Designing a minibinder against TagF

The target is the type VI secretion system-associated protein TagF, from Alcaligenaceae.

Target sequence: MSAPSYTPSIDDLSRALGWYGKLPAAGDFVRRRLSSDVVNWWHRWLELGLPNLKENHSGQTMFFHAPIWNFALPASHGAPMVQLGCIAPSRDRVGRLYPLLVSLYLPPDYYDPQLLMGSSRFYQQAGQSLLQAVSLGCSVEQFDRSLGNISLTMTAMLKRKTAVEPPQNGGDILSILNAGHEQPPIERFQEMNSSWPDLANYFNPTGSNSFWWTNQATGAASRAQMHGGAPNNALFKTLFLSFQ

Starting binder sequence: SSELVKVVIKILEYTLKNPELTELEKEVIRYGISQLRKGGYTFQKEGKNLVLIVDYKGKEYRLTIDENGNVTVT

Modelled complex:
Amino acid sequence: MSAPSYTPSIDDLSRALGWYGKLPAAGDFVRRRLSSDVVNWWHRWLELGLPNLKENHSGQTMFFHAPIWNFALPASHGAPMVQLGCIAPSRDRVGRLYPLLVSLYLPPDYYDPQLLMGSSRFYQQAGQSLLQAVSLGCSVEQFDRSLGNISLTMTAMLKRKTAVEPPQNGGDILSILNAGHEQPPIERFQEMNSSWPDLANYFNPTGSNSFWWTNQATGAASRAQMHGGAPNNALFKTLFLSFQ
Amino acid sequence: SSELVKVVIKILEYTLKNPELTELEKEVIRYGISQLRKGGYTFQKEGKNLVLIVDYKGKEYRLTIDENGNVTVT
Repeated sequence: MSAPSYTPSIDDLSRALGWYGKLPAAGDFVRRRLSSDVVNWWHRWLELGLPNLKENHSGQTMFFHAPIWNFALPASHGAPMVQLGCIAPSRDRVGRLYPLLVSLYLPPDYYDPQLLMGSSRFYQQAGQSLLQAVSLGCSVEQFDRSLGNISLTMTAMLKRKTAVEPPQNGGDILSILNAGHEQPPIERFQEMNSSWPDLANYFNPTGSNSFWWTNQATGAASRAQMHGGAPNNALFKTLFLSFQ
Repeated sequence: SSELVKVVIKILEYTLKNPELTELEKEVIRYGISQLRKGGYTFQKEGKNLVLIVDYKGKEYRLTIDENGNVTVT
């Protein structure tokens, strides 16, 4: 029996929704259905950012009141899989601050732009589950169970799309820029800037850019960000320490 | 996304030709271009403005690009 290629079954995707972090119902870190490599990848970034909470007089208050952020992360910068999910400011039972995140991960070959375009219900449901875990005090097991229903939503969406196509490497489409002139490409900028943050059109599952936008579960103002490269300290501050 | 990065680099390179820029503003803009080429950058939208966030020498700077391509460093 040969090993399967990069096309896991749709039912396998429903079991790929994992989570990690701290929540008020637990006394320490909790994780489910994320490998140690994925957890360590997140932890390395988050542990770079969390000291900033102590450097700012109101940094802990700002973190606690930051919105829940949706994300779309490429399989790059040390992460082997595409990740779609949400991250929320959180704490453990004794008040130690650390985010809680939910991540659906899939091979980059399985990604199709229609997946991200049709994912609004997934993000809504994941955000609602996170909100209940971090604000309303549901148990660890209640939280984990709520994510099973969310996985079914994604599974149903993937079944309707039927064919898995290889991702296009469209992030490197060389635009037709006539670089022979000194004038900046203002019309091109205006066109691209007006279409942003239509984030699904710009996401490349093996590219350099991750996308972060506010989840509507908290009623936060709509904000969107594109980050190039591995998540860094500047990104952490933008997500958790600059919200007004 | 990679095309947006290329367009922004061109806008920043054009902005560097402005003789009214302070030396600090030029340094920040050059740093922003280098970050756009190698990674470690963040874009935000503020209304119709595109904002590039950079950490330069331990301070966070915001390169705000309005819809006419004018750049402000803050």

All structures and effects described here come from computational predictions of the interface, not from measurements.

The first variant carries K17→E, in the binder's first helix, where the lysine has no stable contact with the target. It is a poorer predicted binder, so the starting sequence remains the working design. The variant cannot be placed reliably on the target, which leaves no contacts to explain the result.

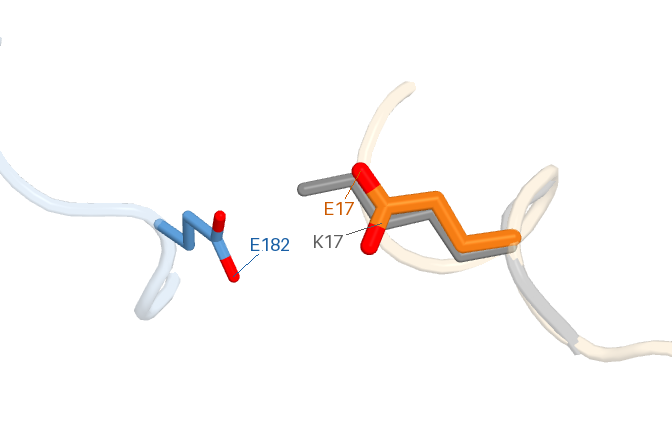
K17→E laid onto the starting design's pose near target E182, with the old side chain in gray, the new one in orange and target residues in blue. Each close-up shows one of several predicted models, with close polar atoms joined by dashes; the text counts only contacts that most of the models share.

Q44→E changes the binder's first strand, where the glutamine lies against target Q225 and hydrogen-bonds to it. This variant ranks far better and becomes the working design. The glutamate still rests on Q225 and forms a salt bridge with target R223. Backbone hydrogen bonds shift as well: binder G39 and K45 gain them with target G229 and A224, respectively, while binder G40 loses those with target G228 and N232. Binder I11 also meets target I186. The charge pair may help seat the strand, though the gain could owe something to these wider adjustments.

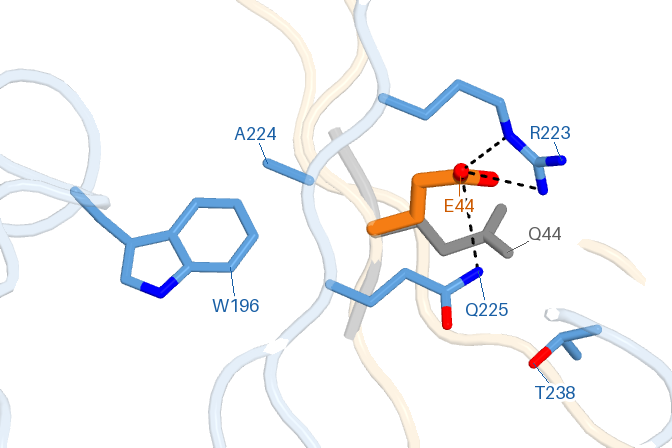
Q44→E, with target W196, R223, A224, Q225 and T238.

In the binder's fourth strand, G69→A adds a methyl group to a residue that only grazes target I186. The ranking is about the same, and the glycine stays. Alanine brushes target P184 and I186, while binder I11 loses its contact with I186. The methyl probably buries too little surface to matter.

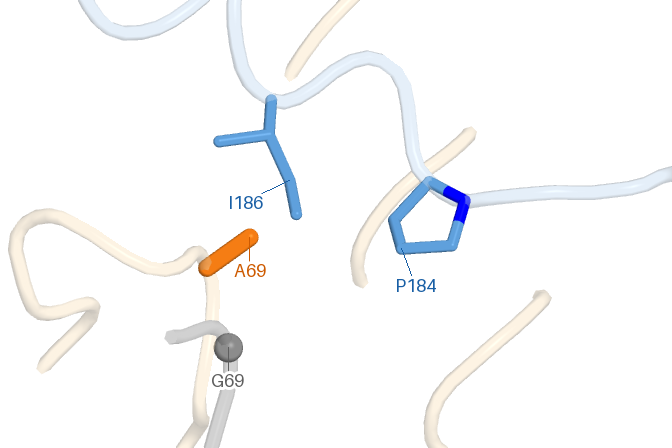
G69→A, with target P184 and I186.

G40→I alters the loop just before the binder's first strand, where the glycine now makes only faint contact with target G228. The variant outperforms the working design in silico and replaces it. Isoleucine merely skims target G228 and N232, but its neighbor, binder Y41, now settles against target H227. A branched residue restricts the backbone more than glycine does, so the benefit may come from steadying the entrance to the strand.

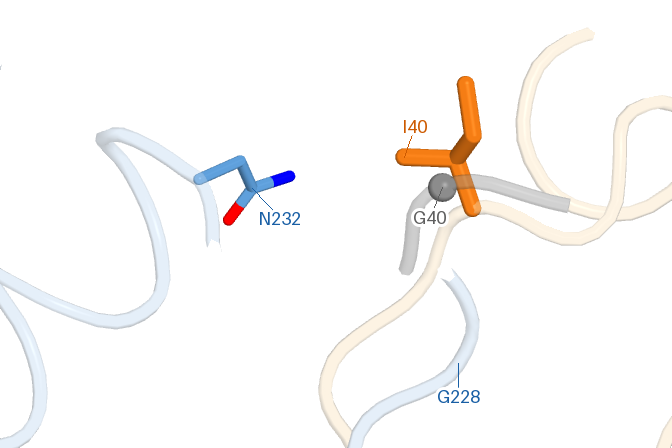
G40→I, with target G228 and N232.

E44→K reverses the charge of the binder glutamate, which pairs with target R223 and, in this working design, both touches and hydrogen-bonds to target Q225. The edit is computed to be strongly unfavorable and is dropped. Lysine puts a positive charge near R223 and gives up the Q225 contacts, and the backbone bond between binder K45 and target A224 disappears. Repulsion plausibly loosens this end of the strand pairing.

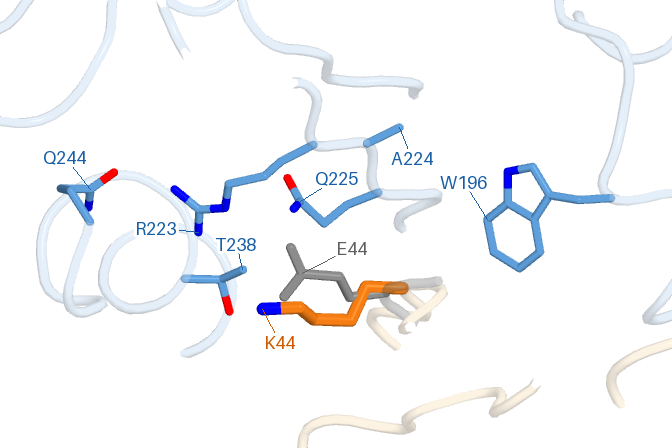
E44→K, with target residues including W196, R223, A224 and Q225.

Q35→E falls in the binder's second helix, at a residue with no lasting target contact. The computed effect is neutral, and the working design is unchanged. Glutamate finds no partner either, which suggests that extra negative charge does little away from the interface.

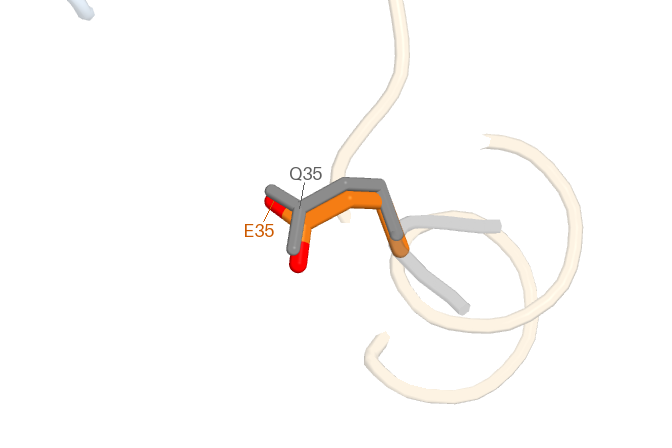
Q35→E, with no target residue near enough to be drawn.

On the binder's third strand, R62→L replaces an arginine that just reaches target Q244. This variant ranks about level with the working design and is set aside. Leucine makes no persistent contact, and the touch it gives up appears to be worth little.

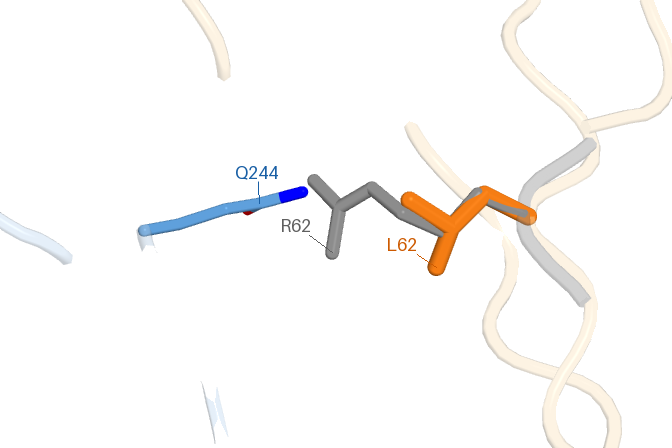
R62→L, with target Q244.

T42→V exchanges a hydroxyl for a methyl in the binder's first strand, where threonine lies against target Q225 and hydrogen-bonds to target H227. The result is a far poorer predicted binder, so threonine is retained. Valine contacts target Q225, H227 and L235, and binder K45 gains a hydrogen bond to the backbone of target W196. Valine's side chain cannot hydrogen-bond to the histidine, however, and a likely reading is that these particular new contacts do not make up for that loss.

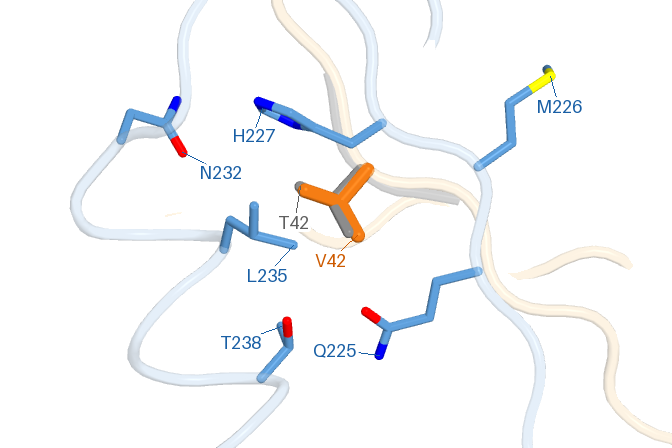
T42→V, with target residues including Q225, H227 and L235.

E60→L puts a hydrophobic side chain on the binder's third strand, in place of a glutamate in glancing contact with target T238. It ranks better and is carried forward. Leucine nestles against A234 and K237 on a target helix. Alanine's methyl and the hydrocarbon stem of lysine offer a nonpolar surface, which probably suits leucine better than a carboxylate that prefers to stay in water.

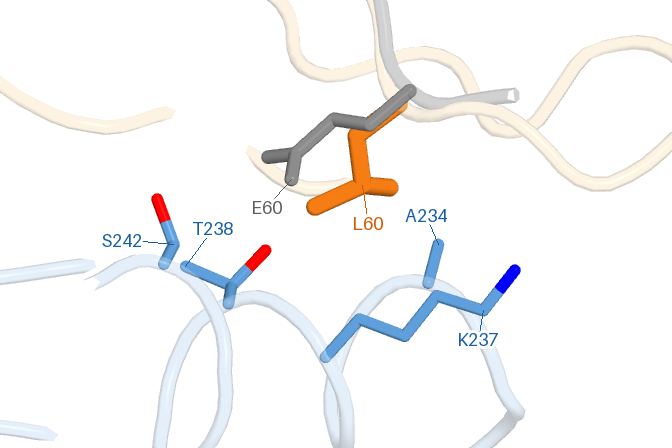
E60→L, with target A234, K237, T238 and S242.

Further along that strand, D66→E lengthens an acidic binder side chain that lightly touches target F189. The edit is expected neither to help nor to hurt, and is not kept. Glutamate is just as marginal to F189. Binder R62, which sits near the like charge of target R223 in the working design, no longer does so in this variant, with no evident benefit.

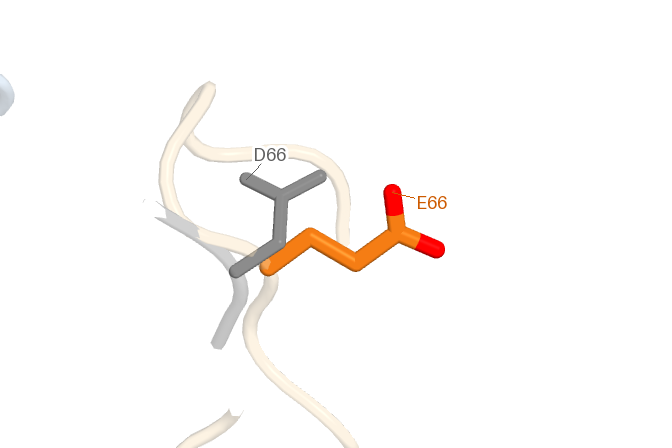
D66→E, shown without any target residues.

F43→L shrinks a residue in the binder's first strand that rests on target W196 and M226 and shares a backbone hydrogen bond with M226. In silico the two designs perform about equally, and phenylalanine remains. Leucine preserves the backbone bond but loses the packing against both residues. Strand pairing may therefore matter more at this position than the aromatic ring does.

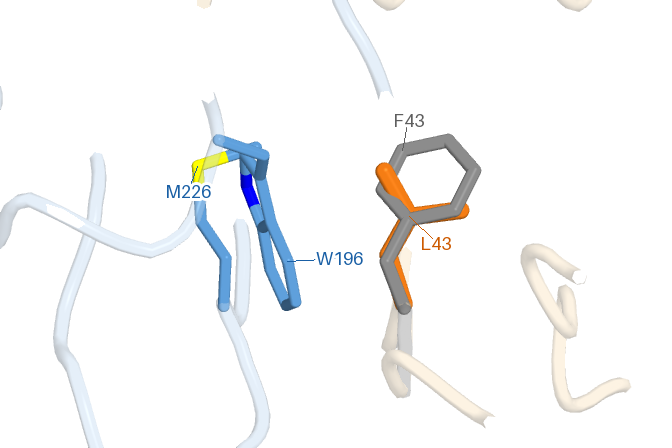
F43→L, with target W196 and M226.

T42→I replaces the binder threonine that contacts target Q225 and hydrogen-bonds to target H227. The ranking hardly moves, and the working design keeps threonine. Isoleucine lacks the hydrogen bond, just as valine does, so that bond cannot be indispensable. It touches target Q225, H227 and L235 and also reaches A234. The extra nonpolar contact may compensate where valine falls short, even though binder E44 loses its hydrogen bond to target Q225.

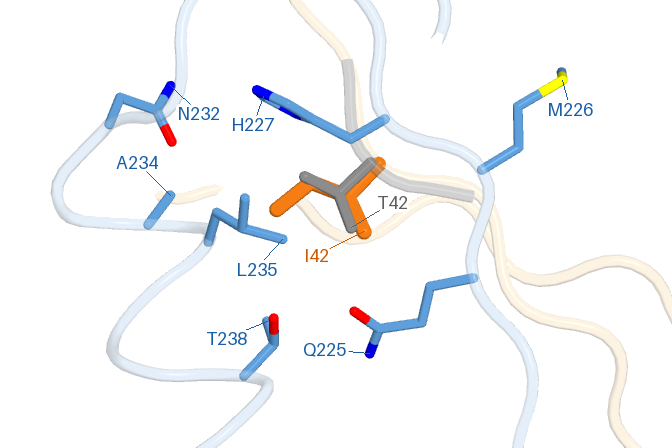
T42→I, with target residues including Q225, H227, A234 and L235.

E44→Q restores the starting residue in place of the binder glutamate that forms a salt bridge with target R223 and hydrogen-bonds to target Q225. This variant is a comparable predicted binder, and glutamate stays. Glutamine keeps the packing and hydrogen bond with Q225 but has no salt bridge, and binder R62 is no longer close to target R223.

The same two residues differ greatly in the starting background, so the value of the salt bridge seems to depend on context. Perhaps binder I40 and L60 now hold the pose well enough without it, or the separation of the two arginines offsets its loss. The contacts do not settle the question.

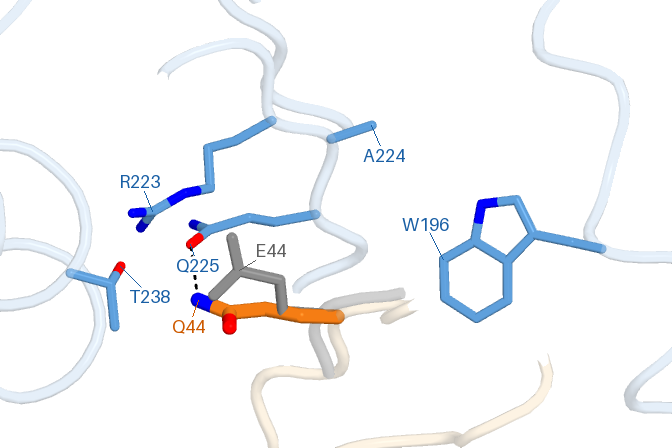
E44→Q, with target W196, R223, A224, Q225 and T238.

G69→A comes up again, now in a binder carrying I40 and L60, with the glycine still at the fringe of target I186. It is computed to be neutral and is left out. As before, alanine only skirts target P184 and I186, consistent with a peripheral position that accepts either small residue.

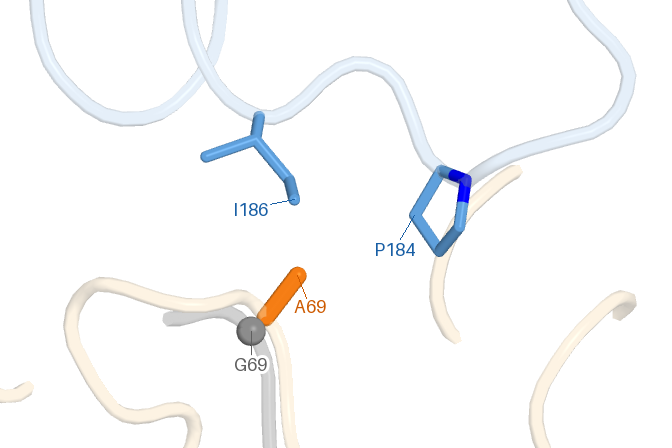
G69→A in the updated background, with target P184 and I186.

R62→L is also repeated, this time with the binder arginine close to the positive charge of target R223. The variant ranks much the same, so arginine is retained. Leucine removes the like-charge pairing but makes no stable contact of its own. Any repulsion is probably mild, perhaps because a long, flexible arginine can turn toward water.

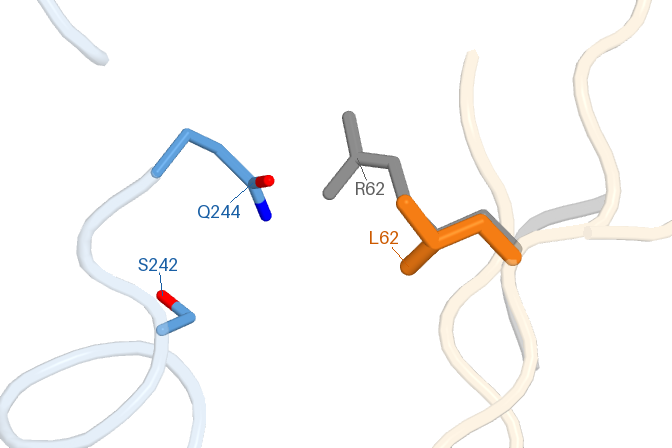
R62→L in the updated background, with target S242 and Q244.

Y14→F removes the hydroxyl from a tyrosine in the binder's first helix that leans on target P184. Predicted binding is essentially unchanged, and the edit is not adopted. Phenylalanine meets the proline too, suggesting that the ring supplies the contact and the hydroxyl adds little.

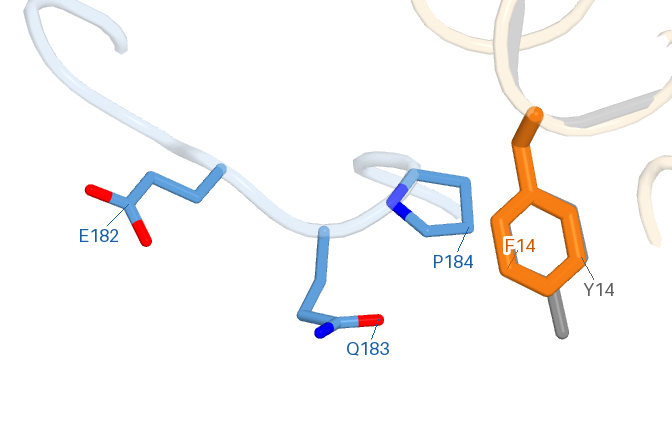
Y14→F, with target E182, Q183 and P184.

The best design overall carries G40→I/Q44→E/E60→L. It is a far better predicted binder than the start, and its interface is modelled with confidence.

Final binder sequence: SSELVKVVIKILEYTLKNPELTELEKEVIRYGISQLRKGIYTFEKEGKNLVLIVDYKGKLYRLTIDENGNVTVT

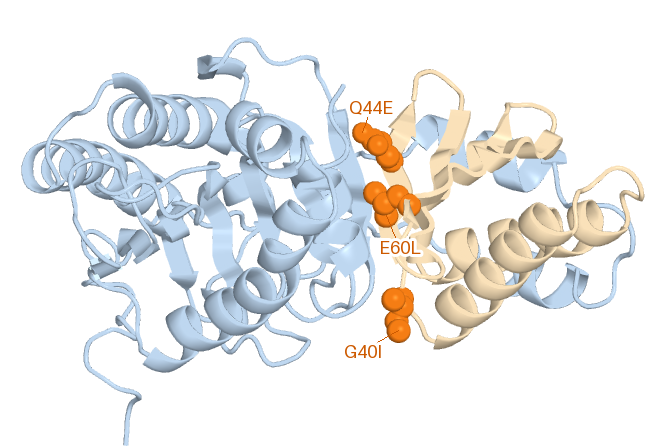
The whole final complex, with the target in pale blue, the binder in pale orange and the side chains changed by G40→I/Q44→E/E60→L as orange spheres.

The predictions favor a binder whose first strand and preceding loop pair with target residues A224 to G229, through the backbones of binder G39, Y41, F43 and K45. Along this binder segment, position 44 is best served by glutamate facing target R223, although glutamine does about as well once I40 and L60 are present. Position 42 takes either threonine, which hydrogen-bonds to target H227, or isoleucine, which reaches target A234. Position 43 accepts phenylalanine or leucine, and position 40 favors isoleucine over glycine.

Nonpolar contacts flank the strand. Leucine is preferred to glutamate at binder position 60, against target A234 and K237. In the final model, binder V7, I11, L50 and I65 gather around target F189, and either tested aromatic residue at binder position 14 covers target P184. Salt bridges join binder E3 to target R188 and binder D55 to target K237. No variant edits those two acidic residues or the four around F189, so their importance is inferred from the structure alone.

In the binder, the predictions strongly disfavor lysine at position 44 and valine at position 42, and they also disfavor glutamate at position 17, for reasons the contacts leave open. They are largely indifferent to the edits tried at positions 35, 62, 66 and 69, where the binder makes little or no contact with TagF.